The binder covers a patch of strands and loops on a DUF1801 domain-containing protein from Actinomyces, where several tyrosines lie among aliphatic side chains and arginines. All structures and binding effects described here are computed estimates that only experiments could confirm.

Target sequence: MAQNKTRPTDVPVEDFLATATPRRREESRVLIDLMQGITGEPPVMWGPSIIGFGSYHYRYSSGRQGDAALAAFSPRKARMTIYLPDGCARHADALASLGPDSSTVSCVYVSRLSDIDLDVLNGIVTESVAHMRALPDQSQPAEES

Starting binder sequence: MLTEEERKYLRKELERIKEKLRELGLEEDAEELEKYKKELGNPRFYQILFPFAMRVSEETDNQ

Backbone model:
């Protein structure tokens, strides 16, 4: 039943980054500064490869529960993966202006950060975090808790 | 909230993620996601979908 490996760990982010290429380490520092600045949360390893900032709680229709990151990225060999918990579709116009990228429902893939407009990315992540923070806690009876 | 184009895209992505979860042997997670087919217009849908999307992404090699 509990098969979700993508959860907070106590592995230092610096230990993970030490295994990355110099370019991915530098790019990761840029994204850490960006996402920590937006969320106000420290970087935390989620599973083996995802660096996340903050969290939200979710509950499945079955009653099963968990946490997911409010903002996150993963420095992968071929691409930098940037996670948008509110989905990429809401950001279609901004993503069209971002630069060379591809996306799925919740993931934006970028070959190099130097190829994209980081001000555009900042805006996307800012809107995503604000949206996620507003939705279920704002719309539920216990929002003020 | 969601346009028809977004609904069509989300249905397609939901099925793709479901199929990947089953390929990974995560049948219970696929069953959970199946229950959300009627939730596409719900803002909570992304909150629920995102953990599945992260799990599938983490299990997939770099592209």
């Amino acid at each position: 039943m509990a098969q979700n490996k993508t959860r907070p760990t106590d592995v230092p982010v610096e230990d993970f980054l030490a295994t990355a290429t110099p370019r991915r380490r530098e790019e990761s520092r840029v994204l850490i500064d960006l996402m920590q600045g937006i969320t106000g949360e420290p970087p935390v390893m989620w599973g083996p490869s995802i660096i996340g900032f903050g969290s939200y709680h979710y509950r499945y229709s079955s009653g099963r529960q968990g946490d997911a990151a409010l903002a996150a990225f993963s420095p992968r060999k071929a691409r930098m993966t940037i996670y948008l918990p509110d989905g990429c579709a809401r950001h279609a116009d901004a993503l069209a202006s971002l630069g060379p990228d591809s996306s799925t429902v919740s993931c934006v893939y970028v070959s190099r950060l130097s190829d994209i407009d980081l001000d555009v990315l900042n805006g996307i992540v800012t809107e995503s975090v604000a949206h996620m923070r507003a939705l279920p806690d704002q719309s539920q009876p216990a929002e003020e808790s | 909230m969601l346009t028809e184009e977004e609904r069509k895209y989300l249905r397609k992505e939901l099925e793709r993620i479901k199929e990947k979860l089953r390929e990974l042997g995560l049948e219970e997670d696929a069953e959970e996601l199946e229950k959300y087919k009627k939730e596409l217009g719900n803002p909570r849908f992304y909150q629920i979908l995102f953990p599945f999307a992260m799990r599938v992404s983490e299990e997939t090699d770099n592209q």

Every substitution is in the binder. Each mutant is made from, and compared with, the working design, meaning the best so far.

Problem: What happens with asparagine in place of Arg55 and methionine in place of Ser57, both in helix 3?

Solution: Predicted affinity decreases, and the mutant cannot be placed reliably on the target. Arg55 hydrogen-bonds to the backbone of target Gln3, and Ser57 to target Tyr83. Asparagine has less reach and methionine has no hydroxyl, so either could be responsible.

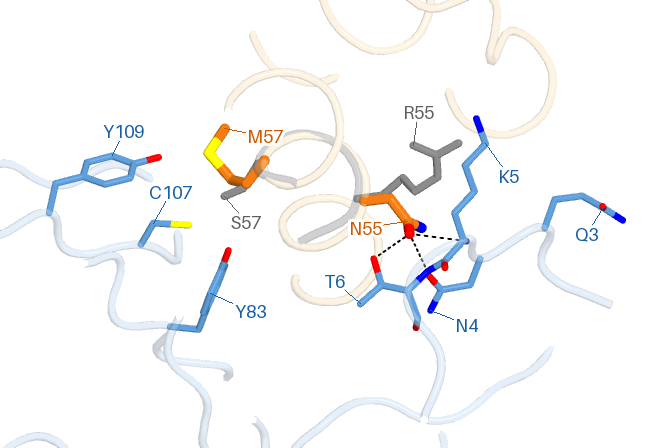
Asparagine in place of Arg55 and methionine in place of Ser57 near target Gln3 and Tyr83, with old side chains gray, new ones orange and target residues blue. In every panel, a dashed line is a polar contact in that particular model; the discussion ignores those that don't recur across predictions.

Problem: How does the binder fare with glutamine in place of Tyr36, glutamate in place of Gln47, lysine in place of Phe50 and aspartate in place of Ser57?

Solution: It is expected to be a much weaker binder, with no dependable binding arrangement. Phe50 sits in a pocket lined by target Tyr56, Ala68, Tyr83, Leu84 and Pro85. A charged lysine plausibly suits this largely nonpolar site poorly, though the other substitutions may contribute.

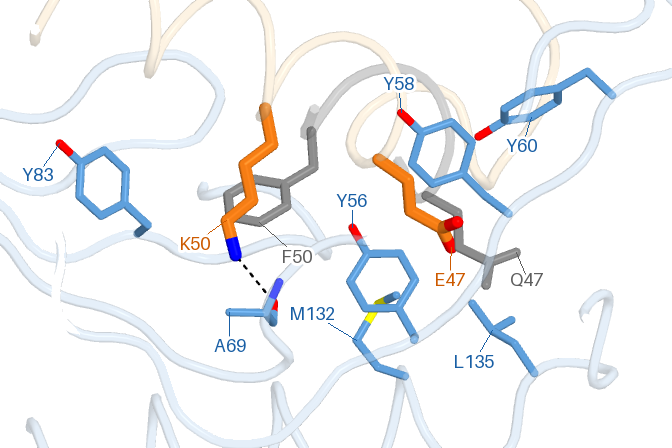
Lysine in place of Phe50 and glutamate in place of Gln47 near target Tyr56, Tyr83 and Met132.

Problem: What about threonine in place of Tyr36, valine in place of Phe50, aspartate in place of Ser57 and tryptophan in place of Glu58?

Solution: These are expected to reduce affinity. The binder shifts, Thr36 loses the tyrosine's contact with target Tyr60, and Val50 reaches only target Pro85. Trp58 lies against target Trp46 and Ile50, apparently without making up for the losses.

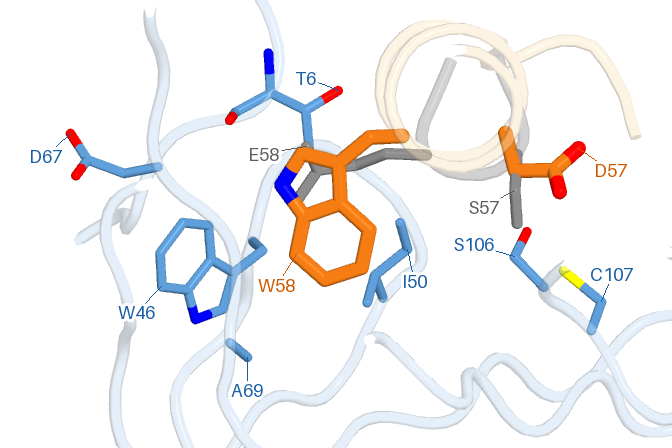
Tryptophan in place of Glu58 and aspartate in place of Ser57 near target Trp46, Ile50 and Ser106, with the old binder superimposed on the new pose.

Problem: Does tyrosine in place of Asn62, at the end of helix 3, make a difference?

Solution: Predicted affinity is essentially unchanged. Asn62 hydrogen-bonds to target Arg76, whereas tyrosine only grazes it, suggesting that this bond contributes little.

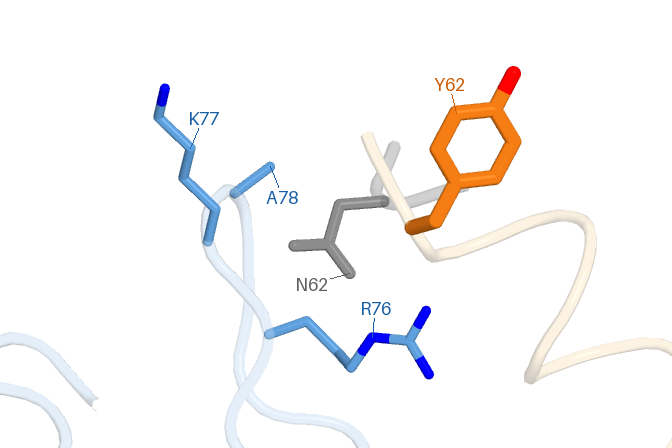
Tyrosine in place of Asn62 beside target Arg76.

Problem: What follows from phenylalanine in place of Tyr9, glutamate in place of Gln47, alanine in place of Phe50 and leucine in place of Ala53?

Solution: The mutant is expected to be a weaker binder. Phe9 lacks the hydroxyl that bonds to the backbone of target Thr104 and Val105, and Ala50 leaves most of the pocket empty. Glu47 keeps the glutamine's contacts and Leu53 meets target Val105 and Ser106, but the individual effects cannot be separated.

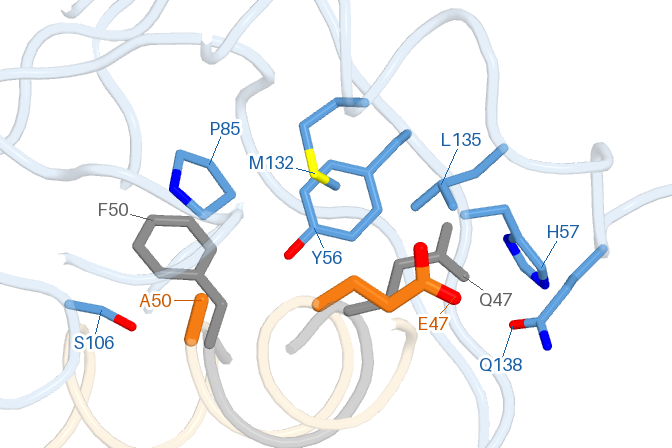
Glutamate in place of Gln47 and alanine in place of Phe50 near target Tyr56, Pro85 and Met132.

Problem: What does isoleucine in place of Leu49, in helix 3, do?

Solution: Predicted affinity increases, and this mutant becomes the working design. Both side chains rest against target Val105, and isoleucine's branching may fit it better. Elsewhere, binder Arg44 gains a hydrogen bond to target Gln138 while other polar links disappear, so the contacts give no clear explanation.

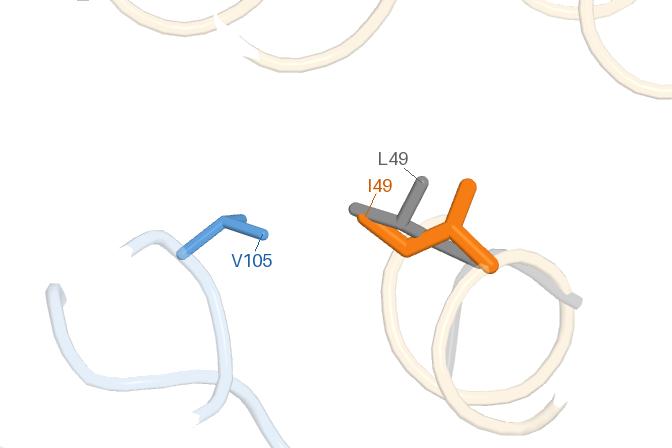
Isoleucine in place of Leu49 beside target Val105.

Problem: What comes of asparagine in place of both Arg16 and Glu32, valine in place of Ile49 and alanine in place of Pro51?

Solution: Predicted affinity decreases sharply, and the binder's position becomes uncertain. Glu32 touches target Tyr60, Ser62 and Arg64, Ile49 meets target Val105, and Pro51 lies against target Tyr58. Shortening these side chains together may remove too much contact.

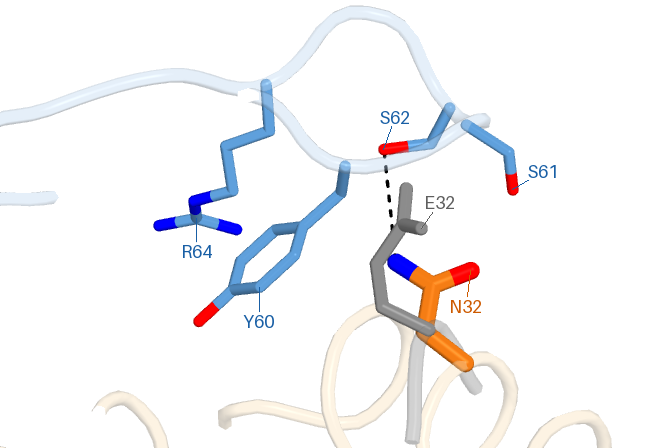
Asparagine in place of Glu32 near target Tyr60, Ser62 and Arg64.

Problem: How do phenylalanine in place of Leu24 and tyrosine in place of Phe50 affect binding?

Solution: The mutant is expected to bind about equally well. Position 24, in helix 1, makes no lasting target contact. Tyr50 keeps a ring in the pocket and hydrogen-bonds to the backbone of target Ala69, but losses elsewhere, including binder Glu28's salt bridge to target Arg64, may offset this.

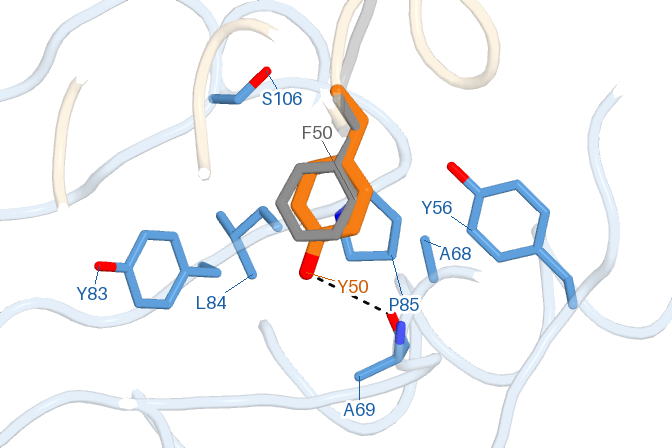
Tyrosine in place of Phe50 among target Tyr56, Ala69 and Tyr83.

Problem: What results from isoleucine in place of Leu10, aspartate in place of Glu32, valine in place of Phe50 and asparagine in place of Arg55?

Solution: These are expected to reduce affinity greatly, and no trustworthy arrangement emerges. Valine probably underfills the pocket that holds Phe50, while Asp32 has less reach toward target Ser62. Neither can be singled out.

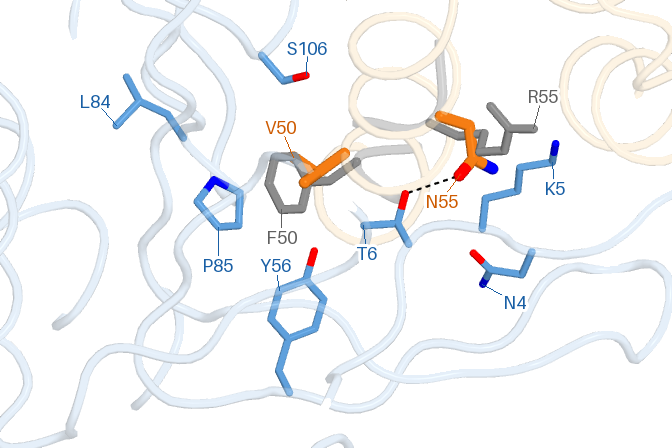
Valine in place of Phe50 and asparagine in place of Arg55 near target Asn4, Tyr56 and Pro85.

Problem: What does aspartate in place of Ser57 do alone?

Solution: Predicted affinity stays about level. Aspartate keeps the hydrogen bond to target Tyr83, adds one to target Tyr109 and forms a salt bridge with target Arg76. The cost of stripping water from its charge may cancel these gains.

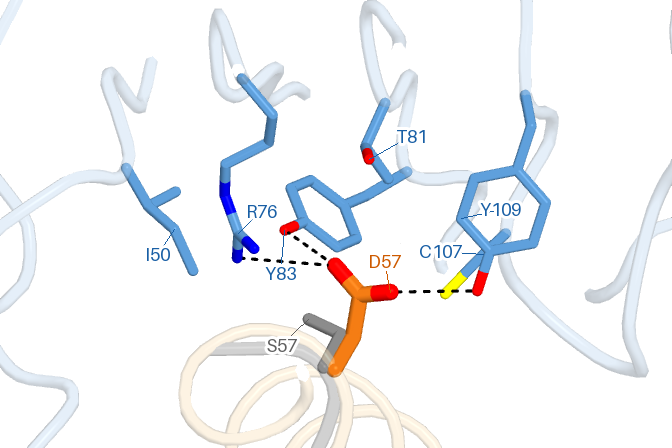
Aspartate in place of Ser57 among target Arg76, Tyr83 and Tyr109.

Problem: And valine in place of Met54, in helix 3?

Solution: Little change in affinity is expected. Valine no longer reaches target Ile50 but still touches target Thr6 and Tyr83, so a smaller nonpolar side chain seems sufficient.

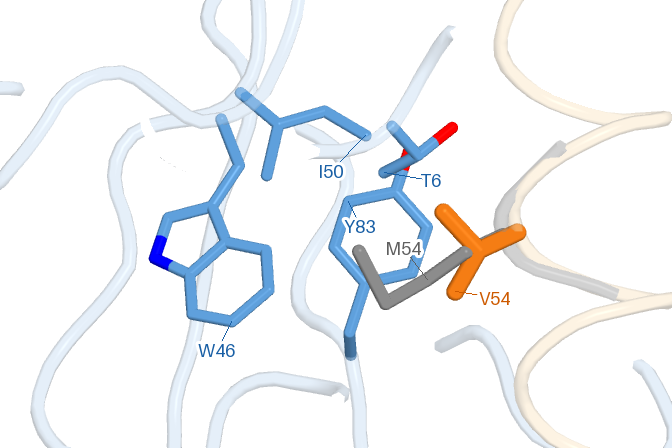
Valine in place of Met54 near target Thr6, Ile50 and Tyr83.

Problem: What happens with phenylalanine in place of Leu24, glutamine in place of Tyr36, tyrosine in place of Phe50 and aspartate in place of Ser57?

Solution: The combination is expected to enhance affinity and becomes the working design. Gln36, in helix 2, trades the tyrosine's bond to the backbone of target Ser61 for contact with target Tyr60. Tyr50 bonds to the backbone of target Ala69, Asp57 pairs with target Arg76, and Phe24 stays off the interface. The latter three appeared in neutral mutants earlier, so the gain could come from Gln36 or from their joint effect.

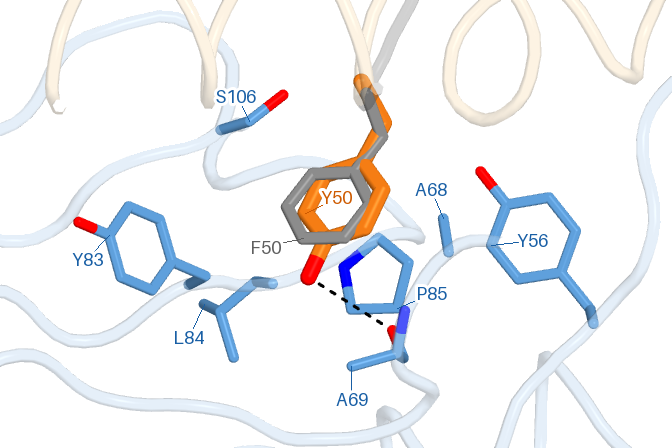
Tyrosine in place of Phe50 with target Ala69, Tyr83 and Pro85.

Problem: What about arginine in place of Tyr9, asparagine in place of Asp29, tyrosine in place of Arg44 and methionine in place of Tyr50?

Solution: This is expected to be a far weaker binder. Arg9 loses hold of target Val105, Asn29 gives up the salt bridge to target Arg64, and Met50 no longer meets target Tyr56, Ala68 or Ala69. Tyr44 adds contact with target Leu135 and Gln138, apparently too little to compensate.

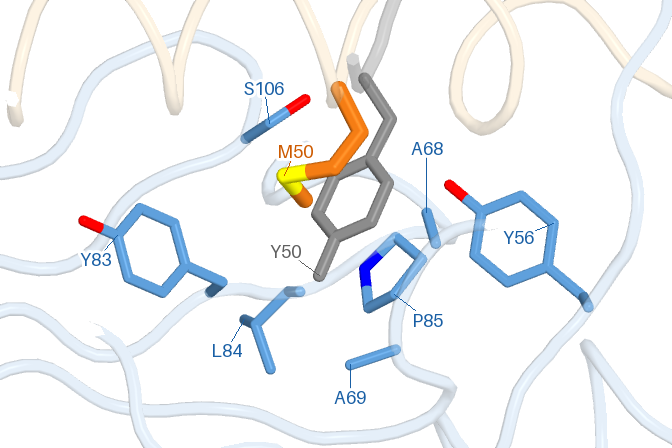
Methionine in place of Tyr50 near target Tyr56, Ala69 and Tyr83.

Problem: Does lysine in place of Arg7, in helix 1, matter?

Solution: Predicted affinity hardly moves. The positive charge is preserved, and neither side chain stays in contact with the target.

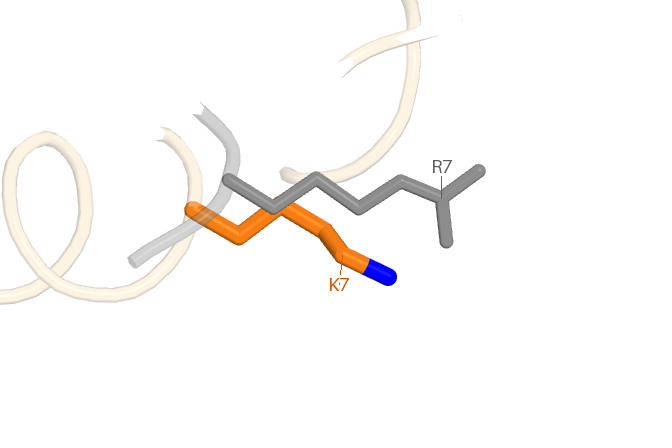
Lysine in place of Arg7, with no target residue close enough to show.

Problem: How does the binder respond to glutamine in place of Asp29 and histidine in place of Met54?

Solution: Predicted affinity decreases steeply. Neutral Gln29 cannot maintain the salt bridge to target Arg64. His54 still touches target Ile50 and Tyr83 but loses target Thr6, and its polar ring may suit a site that accepts methionine or valine poorly. Either could account for the drop.

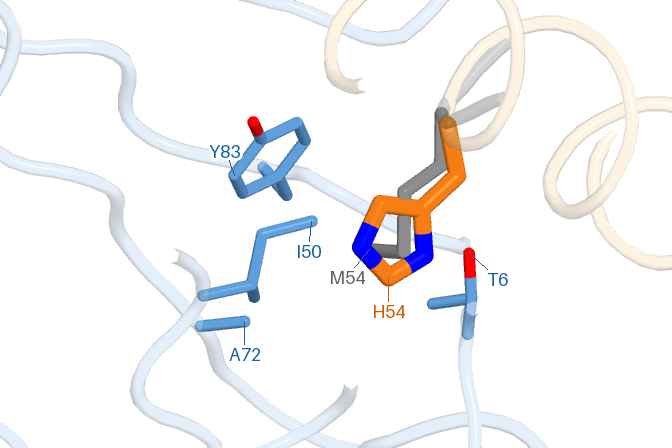
Histidine in place of Met54 near target Thr6, Ile50 and Tyr83.

Problem: What does leucine in place of Ala53, in helix 3, do alone?

Solution: It is expected to reduce affinity greatly. Alanine just brushes target Val105 and Ser106, whereas leucine presses against them. Binder Tyr9 and Glu13 lose their hydrogen bonds to that valine's backbone, suggesting that the extra bulk pries the surfaces apart.

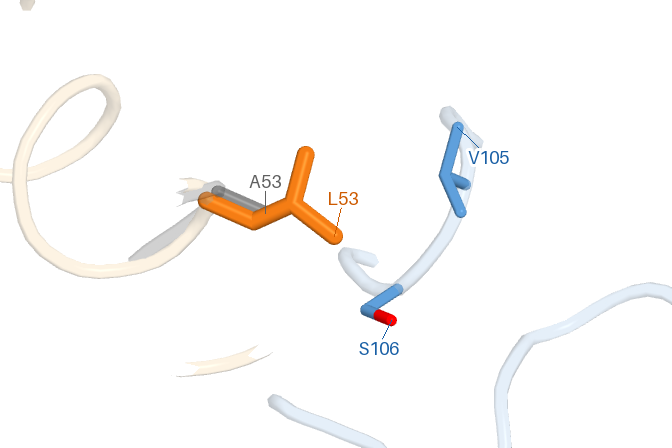
Leucine in place of Ala53 beside target Val105 and Ser106.

Problem: What follows from lysine in place of Glu39 and glutamate in place of Gln47?

Solution: The mutant is expected to be a weaker binder. Lys39 only skims the target. Glu47 gains a hydrogen bond to target His131 but loses the glutamine's links to target Tyr56 and Pro85. Unlike glutamine, its side chain cannot donate a hydrogen bond to a backbone carbonyl, which may contribute.

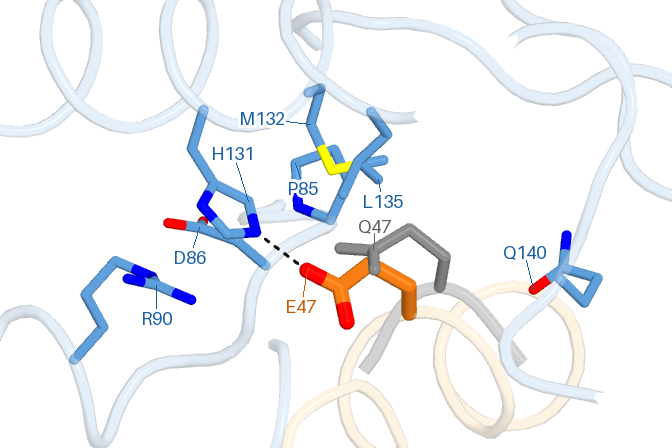
Glutamate in place of Gln47 near target Pro85, His131 and Met132.

Problem: What about asparagine in place of Leu2 and serine in place of Thr3, at the binder's amino terminus?

Solution: Predicted affinity increases, making this the working design. Neither position holds a target contact before or after, so the interface does not explain the gain.

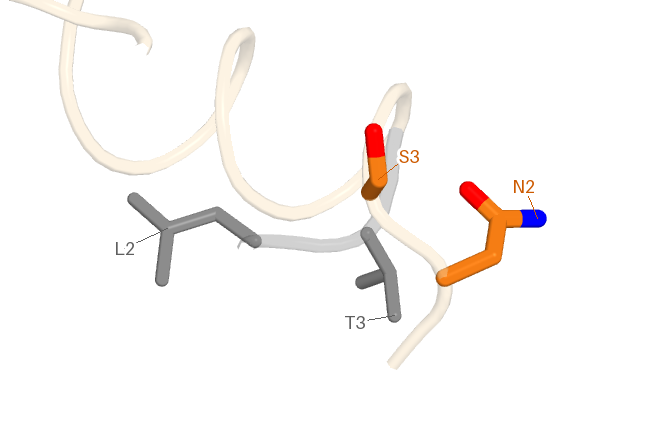
Asparagine in place of Leu2 and serine in place of Thr3, with no target residue close enough to show.

Problem: What happens with leucine in place of Asn2 and phenylalanine in place of Glu39?

Solution: Affinity is expected to stay much the same. Leu2 remains off the interface. Glu39 scarcely reaches target Ser61, whereas Phe39 lies along the target's tail from Gln140 to Glu143, a possibly flexible stretch that may offer little grip.

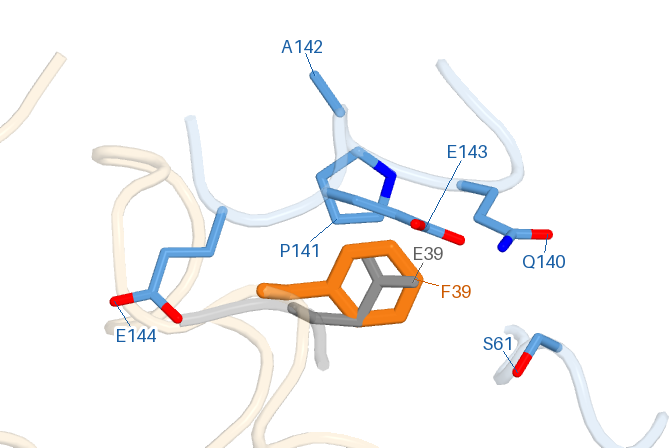
Phenylalanine in place of Glu39 near target Gln140, Pro141, Ala142 and Glu143.

The best design overall carries Asn2, Ser3, Phe24, Gln36, Ile49, Tyr50 and Asp57. It is expected to be a much stronger binder than the starting design, and its interface is modelled with confidence.

Final binder sequence: MNSEEERKYLRKELERIKEKLREFGLEEDAEELEKQKKELGNPRFYQIIYPFAMRVDEETDNQ

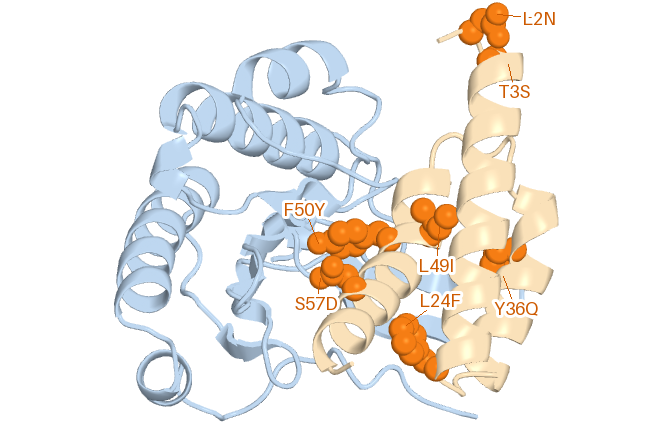
The final complex, with the target pale blue, the binder pale orange and side chains that differ from the start as orange spheres.

The predictions favor an interface built around binder helix 3, with an aromatic ring at position 50 filling the pocket between target Tyr56, Tyr83 and Pro85. They favor isoleucine at 49 against target Val105, a small residue at 53 and a nonpolar one at 54. At 57 they accept serine or aspartate bonding to target Tyr83, with aspartate also engaging the nearby arginines.

Around this core, the better-predicted designs keep binder Tyr9 and Glu13 at target Val105, Asp29 and Glu32 near target Arg64, and neutral Gln47 beside target Pro85, although this support comes from mutants with several substitutions. The clearest thing to avoid is leucine's bulk at 53. The predictions also disfavor combinations that strip the ring from 50 or the charge from 29, and they do not reliably reward extra contacts alone.